# Mutating a nanobody against an archaeal ArsR regulator

The target was an ArsR family transcriptional regulator from Candidatus Bathyarchaeota, possibly one domain of it. The site combined an acidic N-terminal stretch with neighboring helices. All structures and binding outcomes here came from computation, not measurement.

Target: MESEHEPGQLEELFGSRSATARILDFMSVFRDYDYNKQDIAENSDVSPRHTATAINKLEKLEIIKKTRTVGVSQMYKFNSENPAAMLLAKFVHELATQECTKLANQEPTNQKIQSLHN

Starting nanobody: QVQLVESGGGLVQPGGSLRLSCVASGFTIINYIINWFRQAPGKEREFVAGVRLYYNVMYYADSVKGRFTVSRDDAKNTVYLQMNSLKPEDTGVYYCKRRRRTSPDVLWGQGTQVTVSS

Backbone model:
Amino acid sequence: MESEHEPGQLEELFGSRSATARILDFMSVFRDYDYNKQDIAENSDVSPRHTATAINKLEKLEIIKKTRTVGVSQMYKFNSENPAAMLLAKFVHELATQECTKLANQEPTNQKIQSLHN
Amino acid sequence: QVQLVESGGGLVQPGGSLRLSCVASGFTIINYIINWFRQAPGKEREFVAGVRLYYNVMYYADSVKGRFTVSRDDAKNTVYLQMNSLKPEDTGVYYCKRRRRTSPDVLWGQGTQVTVSS
Repeated sequence: MESEHEPGQLEELFGSRSATARILDFMSVFRDYDYNKQDIAENSDVSPRHTATAINKLEKLEIIKKTRTVGVSQMYKFNSENPAAMLLAKFVHELATQECTKLANQEPTNQKIQSLHN
Repeated sequence: QVQLVESGGGLVQPGGSLRLSCVASGFTIINYIINWFRQAPGKEREFVAGVRLYYNVMYYADSVKGRFTVSRDDAKNTVYLQMNSLKPEDTGVYYCKRRRRTSPDVLWGQGTQVTVSS
């Protein structure tokens, strides 16, 4: 039940609690699956209203796409066939890699002759 | 109860392989960074490899790149360290460590001994 949401790379870059950034942080990573609006809202920690608005924008830009209808629910997926979308996914991944490498270097690891703070 | 428990260590000859496990209890790993560290006798603890679970981003110390691989099994709430082409300098106690991206509050496992010796 408790969610300790931690900002993703795009949310960190573009602003705390940005709905579009949170949704892109989720969907660019989990791009092999499709989701209905409720799934997207829950996995991104975004209100249903803000989720609907972000989905419309992202679909117009073809960053996400409609896939199928399940009952009355429209499903959406990250559009891996769009080169611009894939560049965005690679950008997110590269930012995460650089940050994790930097955090690892801040631990007491491979430090040269300098004193460590304990 | 929140904890990390390492296992899979042992005695192996140079060139051999081992797979370490880091099993998490009391929290779901998806929201965290799990890093592997090692400590040789008389030396400071050093970073080995890690993963930011949400982004599925793996990263490695230069000394282990190409020889060690981090993987995960979310259903078992476990992170693995596959260690191949082991060398005597890989000897030490291997620890997994949990942290969040934005908080220095960390959790360490108790460690598992790896000994690479002829």

Numbering is sequential along each chain, and residues are the binder's unless labeled as the target's. Each step mutated the baseline, the best design so far, which changed only where stated.

## 1. Positions 54, 57 and 100

Y to F at position 54, V to F at position 57 and R to Q at position 100 together gave a variant predicted to behave as a compromised binder. In CDR2, Y54 had touched target F30, and V57 target H93, A96 and T97. In CDR3, R100 had formed salt bridges with target E4 and E6. No reliable complex emerged, and no single mutation could be blamed.

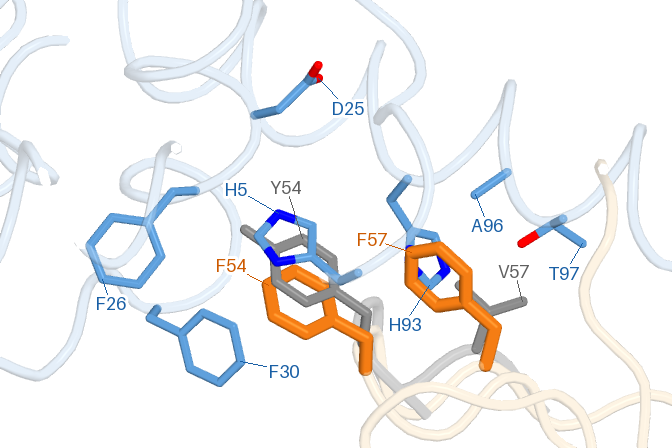
V57F and Y54F near target F30, H93, A96 and T97, with old side chains gray, new ones orange and target residues blue. Dashes in these pictures mark polar contacts in a single prediction; the description keeps to bonds found in a majority of the models.

## 2. Position 102

T to R at position 102, in CDR3, left predicted binding about unchanged. The pose shifted, and arginine traded threonine's side-chain contacts with target E6 for a salt bridge to target E12, perhaps an even exchange. The backbone hydrogen bond to target E6 survived.

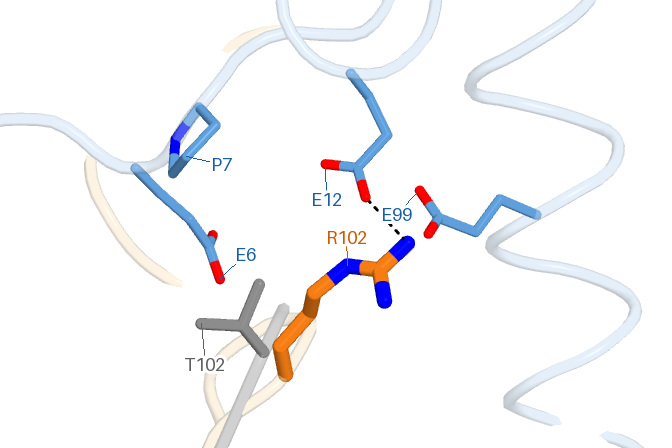
T102R near target E6, P7 and E12.

## 3. Positions 54, 56 and 59

Y to L at position 54, N to L at position 56 and Y to V at position 59 produced looser predicted binding than the baseline. These CDR2 positions still met target F30, H93 (marginally) and C100, respectively. However, the pose moved, separating R52 from target C100 and breaking the R99 salt bridge to target E107. Those losses may have mattered.

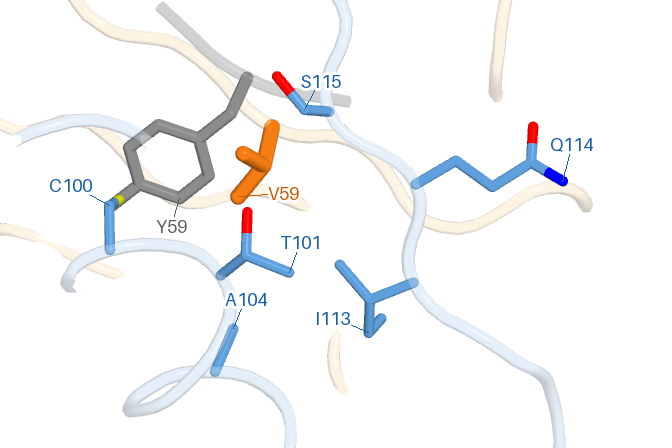
Y59V near target C100, T101 and A104.

## 4. Position 55

With Y to R at position 55, in CDR2, the variant was predicted to bind less avidly. Tyrosine had rested against target Q9, V29, V92 and A96 and hydrogen-bonded to the target's Q9 backbone. Arginine gave no dependable pose, suggesting that this largely nonpolar pocket disfavored a flexible, charged side chain.

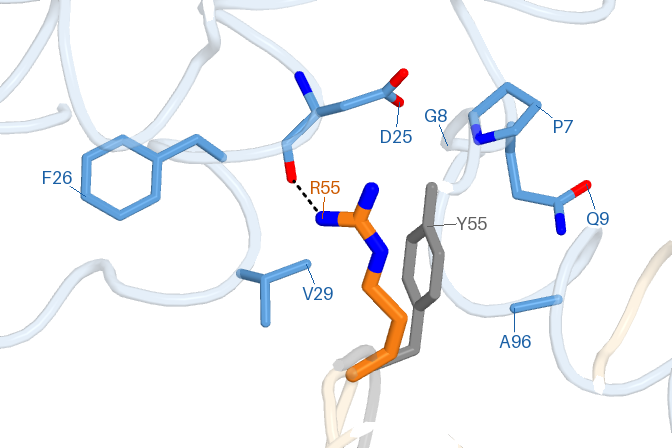
Y55R near target Q9, V29 and A96.

## 5. Position 33

I to T at position 33, in CDR1, yielded a poorer predicted binder. Isoleucine had only grazed target L103, yet the variant could not be placed with confidence. So faint a contact did not explain the result.

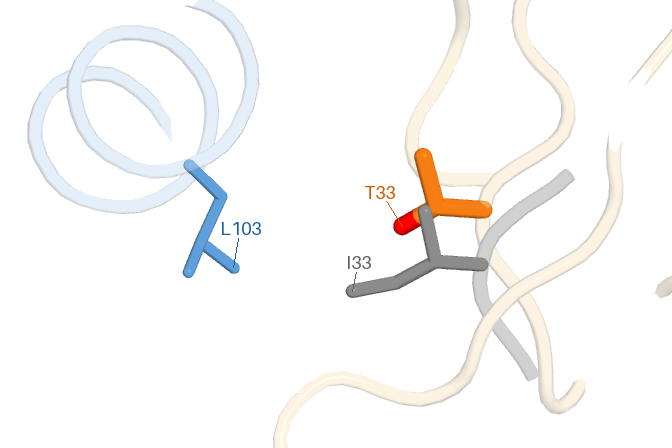
I33T near target L103.

## 6. Position 97

K to Y at position 97, in CDR3, rendered the binder neither more nor less potent in the model. Tyrosine still lay against target E107 but lacked lysine's salt bridge, so that charge pair appeared dispensable.

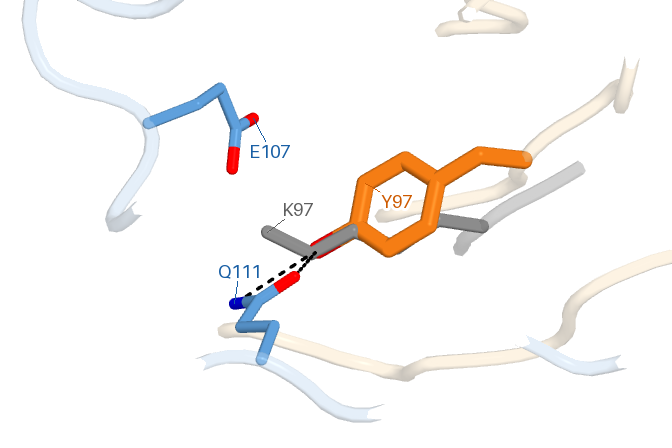
K97Y near target E107 and Q111.

## 7. Position 55

Compared with the baseline, Y to N at position 55 produced looser computed binding. No trustworthy pose remained. Small, polar asparagine presumably could not replace the ring's broad contact with target V29, V92 and A96.

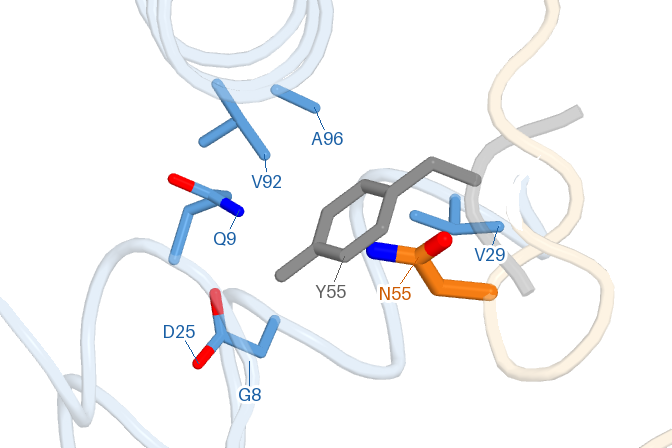
Y55N near target Q9, V29, V92 and A96.

## 8. Position 101

The variant with R to K at position 101, in CDR3, was expected to bind about as well as the baseline. Lysine kept the salt bridges to target E12 and E99 and the hydrogen bonds to target E6 and P7, and also touched target L103. CDR2 gained contacts without evident benefit. Either long, positive side chain seemed adequate.

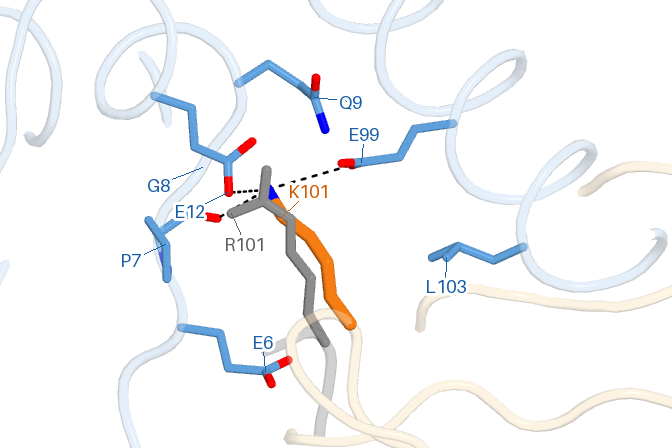
R101K near target E6, E12, E99 and L103.

## 9. Position 102

T to E at position 102 gave a variant modelled as equivalent to the baseline. Glutamate sat near the like-charged target E12, but the backbone hydrogen bond to target E6 held. With both charges tolerated, the backbone appeared to provide this position's essential contact.

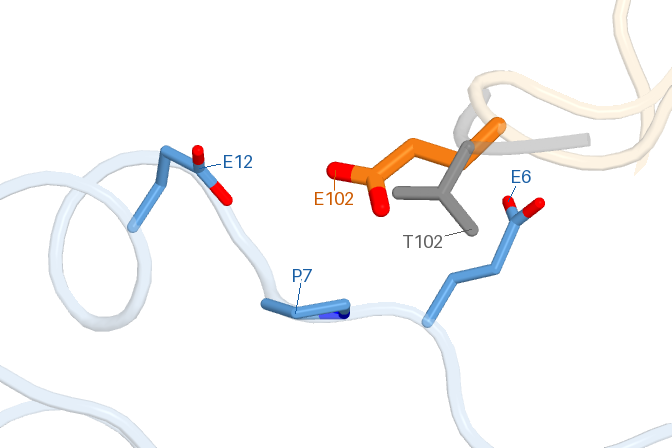
T102E near target E6, P7 and E12.

## 10. Position 52

R to N at position 52, in CDR2, rendered the binder more potent by prediction, and became the baseline. Asparagine kept the contact with target C100 but gave up the salt bridge to target E99. Elsewhere, R100 lost a hydrogen bond to the target's E4 backbone, and D105 approached that like-charged residue. These contacts did not explain the gain, though a shorter side chain may have eased crowding near R101, which also engaged target E99.

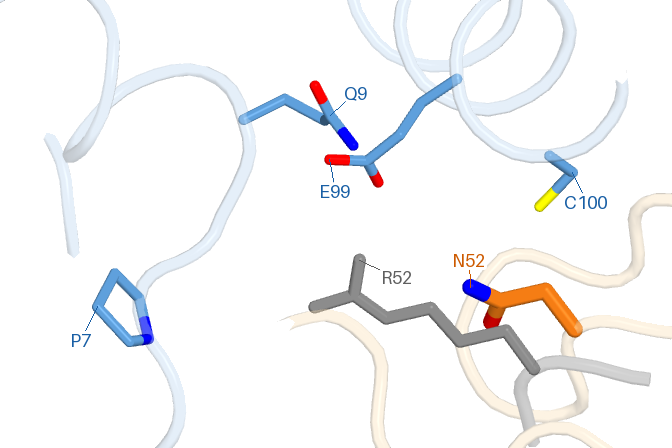
R52N near target E99 and C100.

## 11. Position 101

R to H at position 101 loosened predicted binding relative to the baseline. Histidine kept the hydrogen bonds to target E6 and P7, but a hydrogen bond to target E99 replaced both salt bridges. Shorter and mostly neutral, it probably served the acidic patch less well than arginine or lysine.

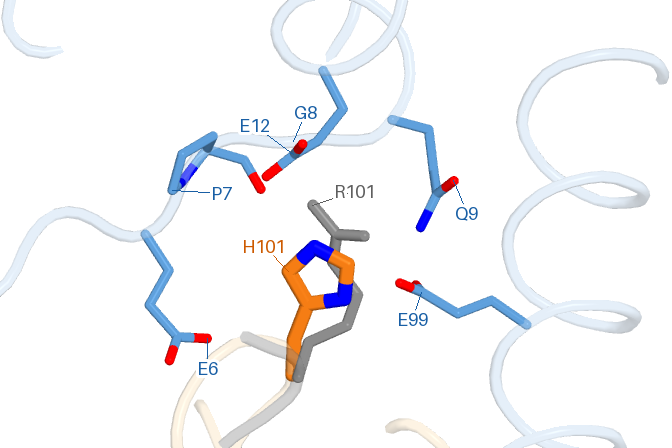
R101H near target E6, E12 and E99.

## 12. Positions 32, 54 and 100

The variant combining Y to R at position 32, Y to S at position 54 and R to Y at position 100 was expected to bind far less avidly. Y32, in CDR1, had made no consistent contact, while Y54 had covered target V29 and F30, and R100 had engaged target E4 and E6. The complex became uncertain, and the mutations' effects could not be separated.

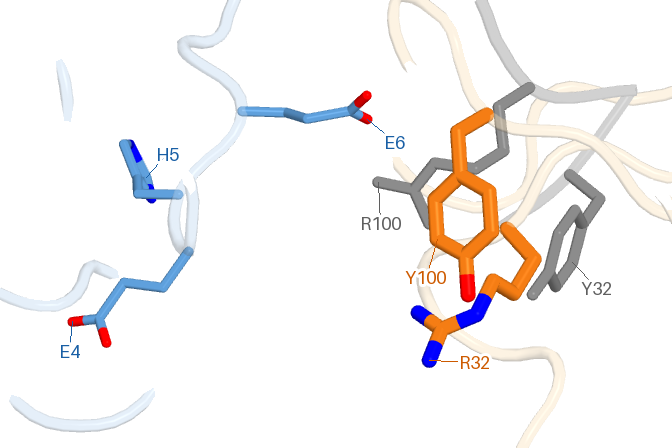
R100Y and Y32R near target E4, H5 and E6.

## 13. Position 100

With R to N at position 100, the variant behaved computationally much like the baseline. Asparagine stayed against target E6 without the salt bridge to target E4, so positive charge seemed optional here.

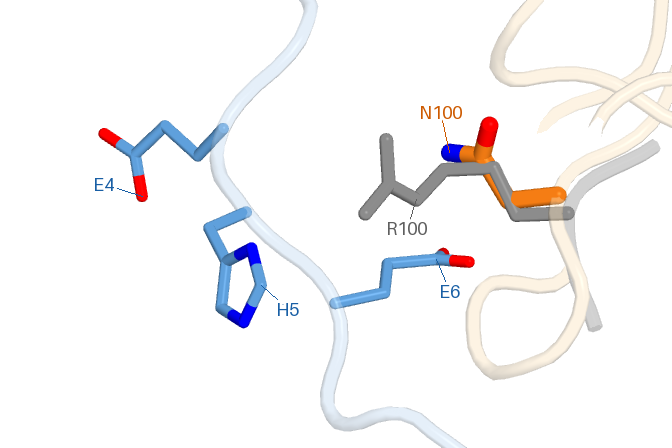
R100N near target E4, H5 and E6.

## 14. Position 58

M to T at position 58, in CDR2, made the binder no more or less potent in the prediction. Neither residue had a lasting target contact. Elsewhere, the R100 salt bridge to target E4 disappeared, as did the unfavorable approach of D105.

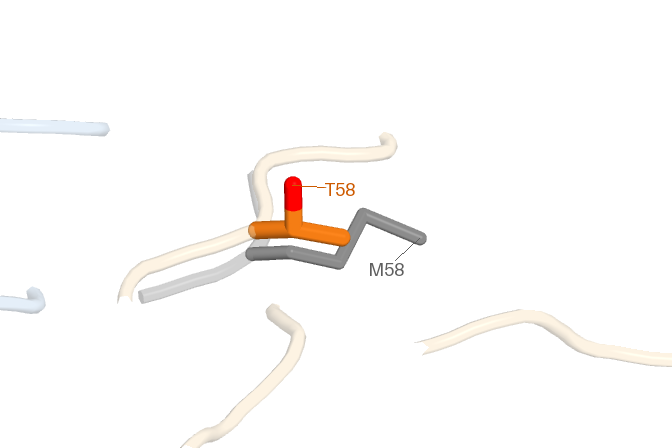
M58T, with no target residue close enough to draw.

## 15. Position 58

M to I at position 58 produced tighter predicted binding and became the baseline. Isoleucine also lacked a steady target contact, but Y55 gained a hydrogen bond to target D25, and D105 no longer crowded target E4. The effect was presumably indirect, perhaps from a branched, nonpolar side chain steadying CDR2.

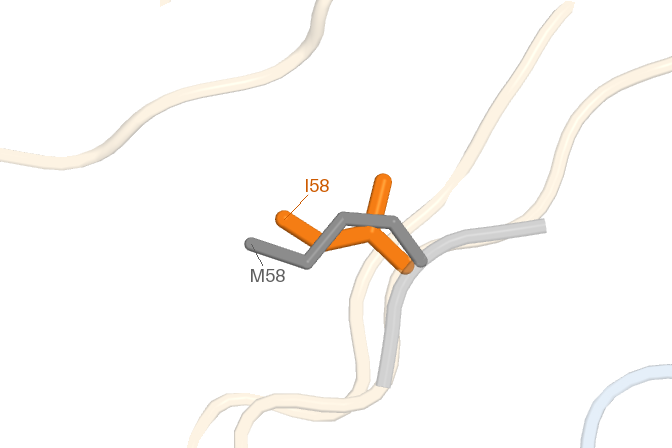
M58I, with no target residue within drawing range.

## 16. Positions 52, 102 and 104

The variant with N to E at position 52, T to L at position 102 and P to G at position 104 was predicted to bind more avidly, and became the baseline. E52 still touched target C100. L102 kept its backbone hydrogen bond and spread across target E6, P7 and E12. G104 made no stable contact, but neighboring S103 gained hydrogen bonds to target E6. Leucine's larger surface and glycine's flexibility may have helped, though no mutation could be credited alone.

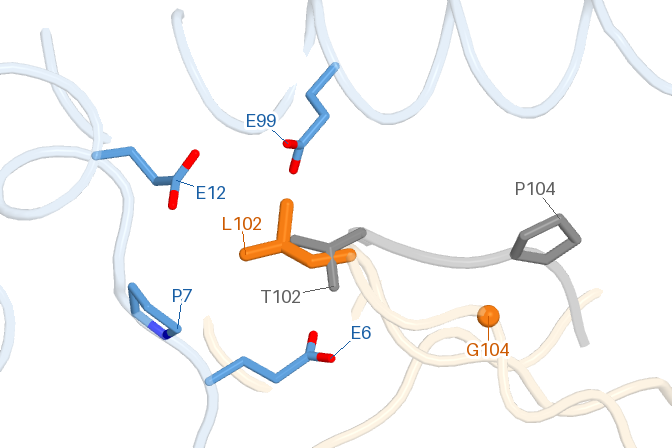
T102L and P104G near target E6, P7 and E12.

## 17. Position 100

R to I at position 100 gave a severely compromised binder in the model. Arginine had lain against target E6 and formed a salt bridge with it, whereas isoleucine left no credible pose. Since asparagine had been tolerated in an earlier baseline, the problem was plausibly a branched, nonpolar group amid acidic residues rather than lost charge alone.

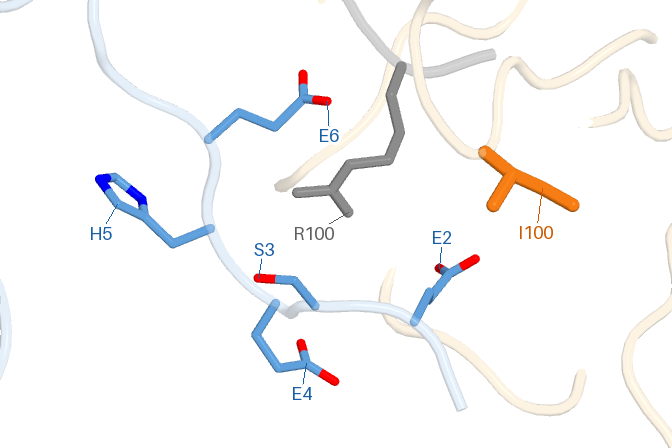
R100I overlaid on the baseline pose, near target E4, H5 and E6.

## 18. Position 59

Y to L at position 59 raised the binder's predicted potency and became the baseline. Tyrosine had contacted target C100 and A104, while leucine contacted target C100, I113 and S115. The compact nonpolar side chain may have let the target's C-terminal tail settle closer. Valine had appeared here only with other mutations, preventing a fair comparison.

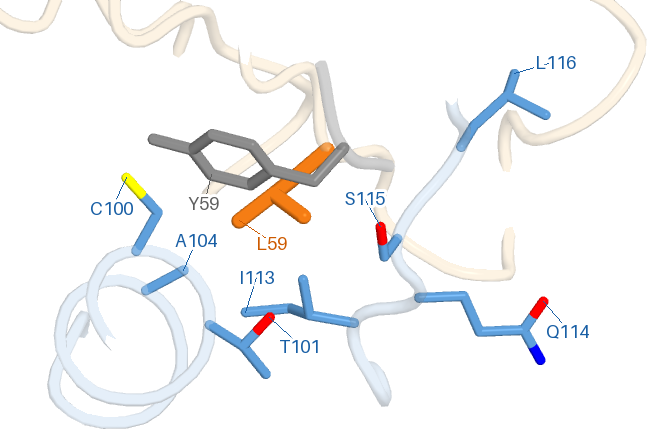
Y59L near target C100, A104, I113 and S115.

## 19. Positions 55, 100 and 101

Y to H at position 55, R to Y at position 100 and R to T at position 101 together produced far looser computed binding. The variant had no convincing pose. It lacked the pocket-filling tyrosine, the R100 side chain beside target E4 and E6, and the R101 salt bridge to target E99. Any of these losses could have contributed.

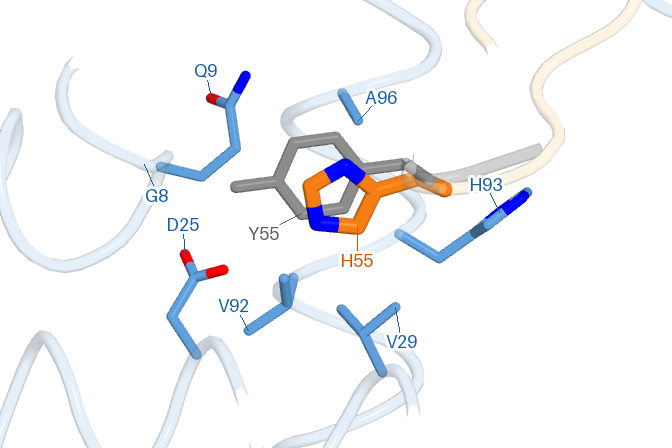
Y55H overlaid on the baseline pose, near target D25, V29, V92 and A96.

## The final design

The best design came from step 18 and carried E52, I58, L59, L102 and G104. It was predicted to bind far better than the start, with a confidently modelled interface.

Final nanobody: QVQLVESGGGLVQPGGSLRLSCVASGFTIINYIINWFRQAPGKEREFVAGVELYYNVILYADSVKGRFTVSRDDAKNTVYLQMNSLKPEDTGVYYCKRRRRLSGDVLWGQGTQVTVSS

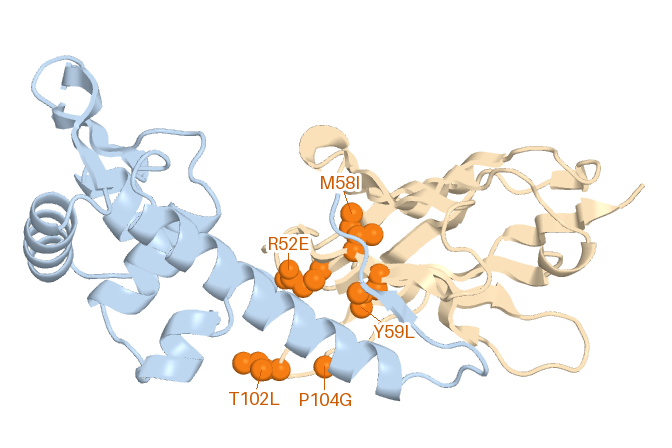
The final complex, with the target pale blue, the binder pale orange and side chains differing from the start as orange spheres.

## What this target wanted

On the target's helices, the predictions favored tyrosine at 55, filling the pocket at target V29, V92 and A96 and hydrogen-bonding to target Q9 and D25. Y54 and V57 flanked it, though neither was tested alone. Asparagine was preferred to arginine at 52, where glutamate also featured in a favorable combination.

Against the acidic residues, the predictions favored arginine or lysine at 101, arginine or asparagine at 100, and backbone hydrogen bonds from 102 and 103 to target E6. Position 102 accepted varied side chains.

Beside the target's tail, they favored isoleucine at 58 and leucine at 59. In the final model, the backbones of I58, Y60 and D62 paired with target L116, Q114 and K112.

The predictions argued against arginine or asparagine at 55, histidine at 101, isoleucine at 100 and threonine at 33. They also cautioned against chasing salt bridges, since those at 52, 97 and 100 could each be lost without a predicted cost.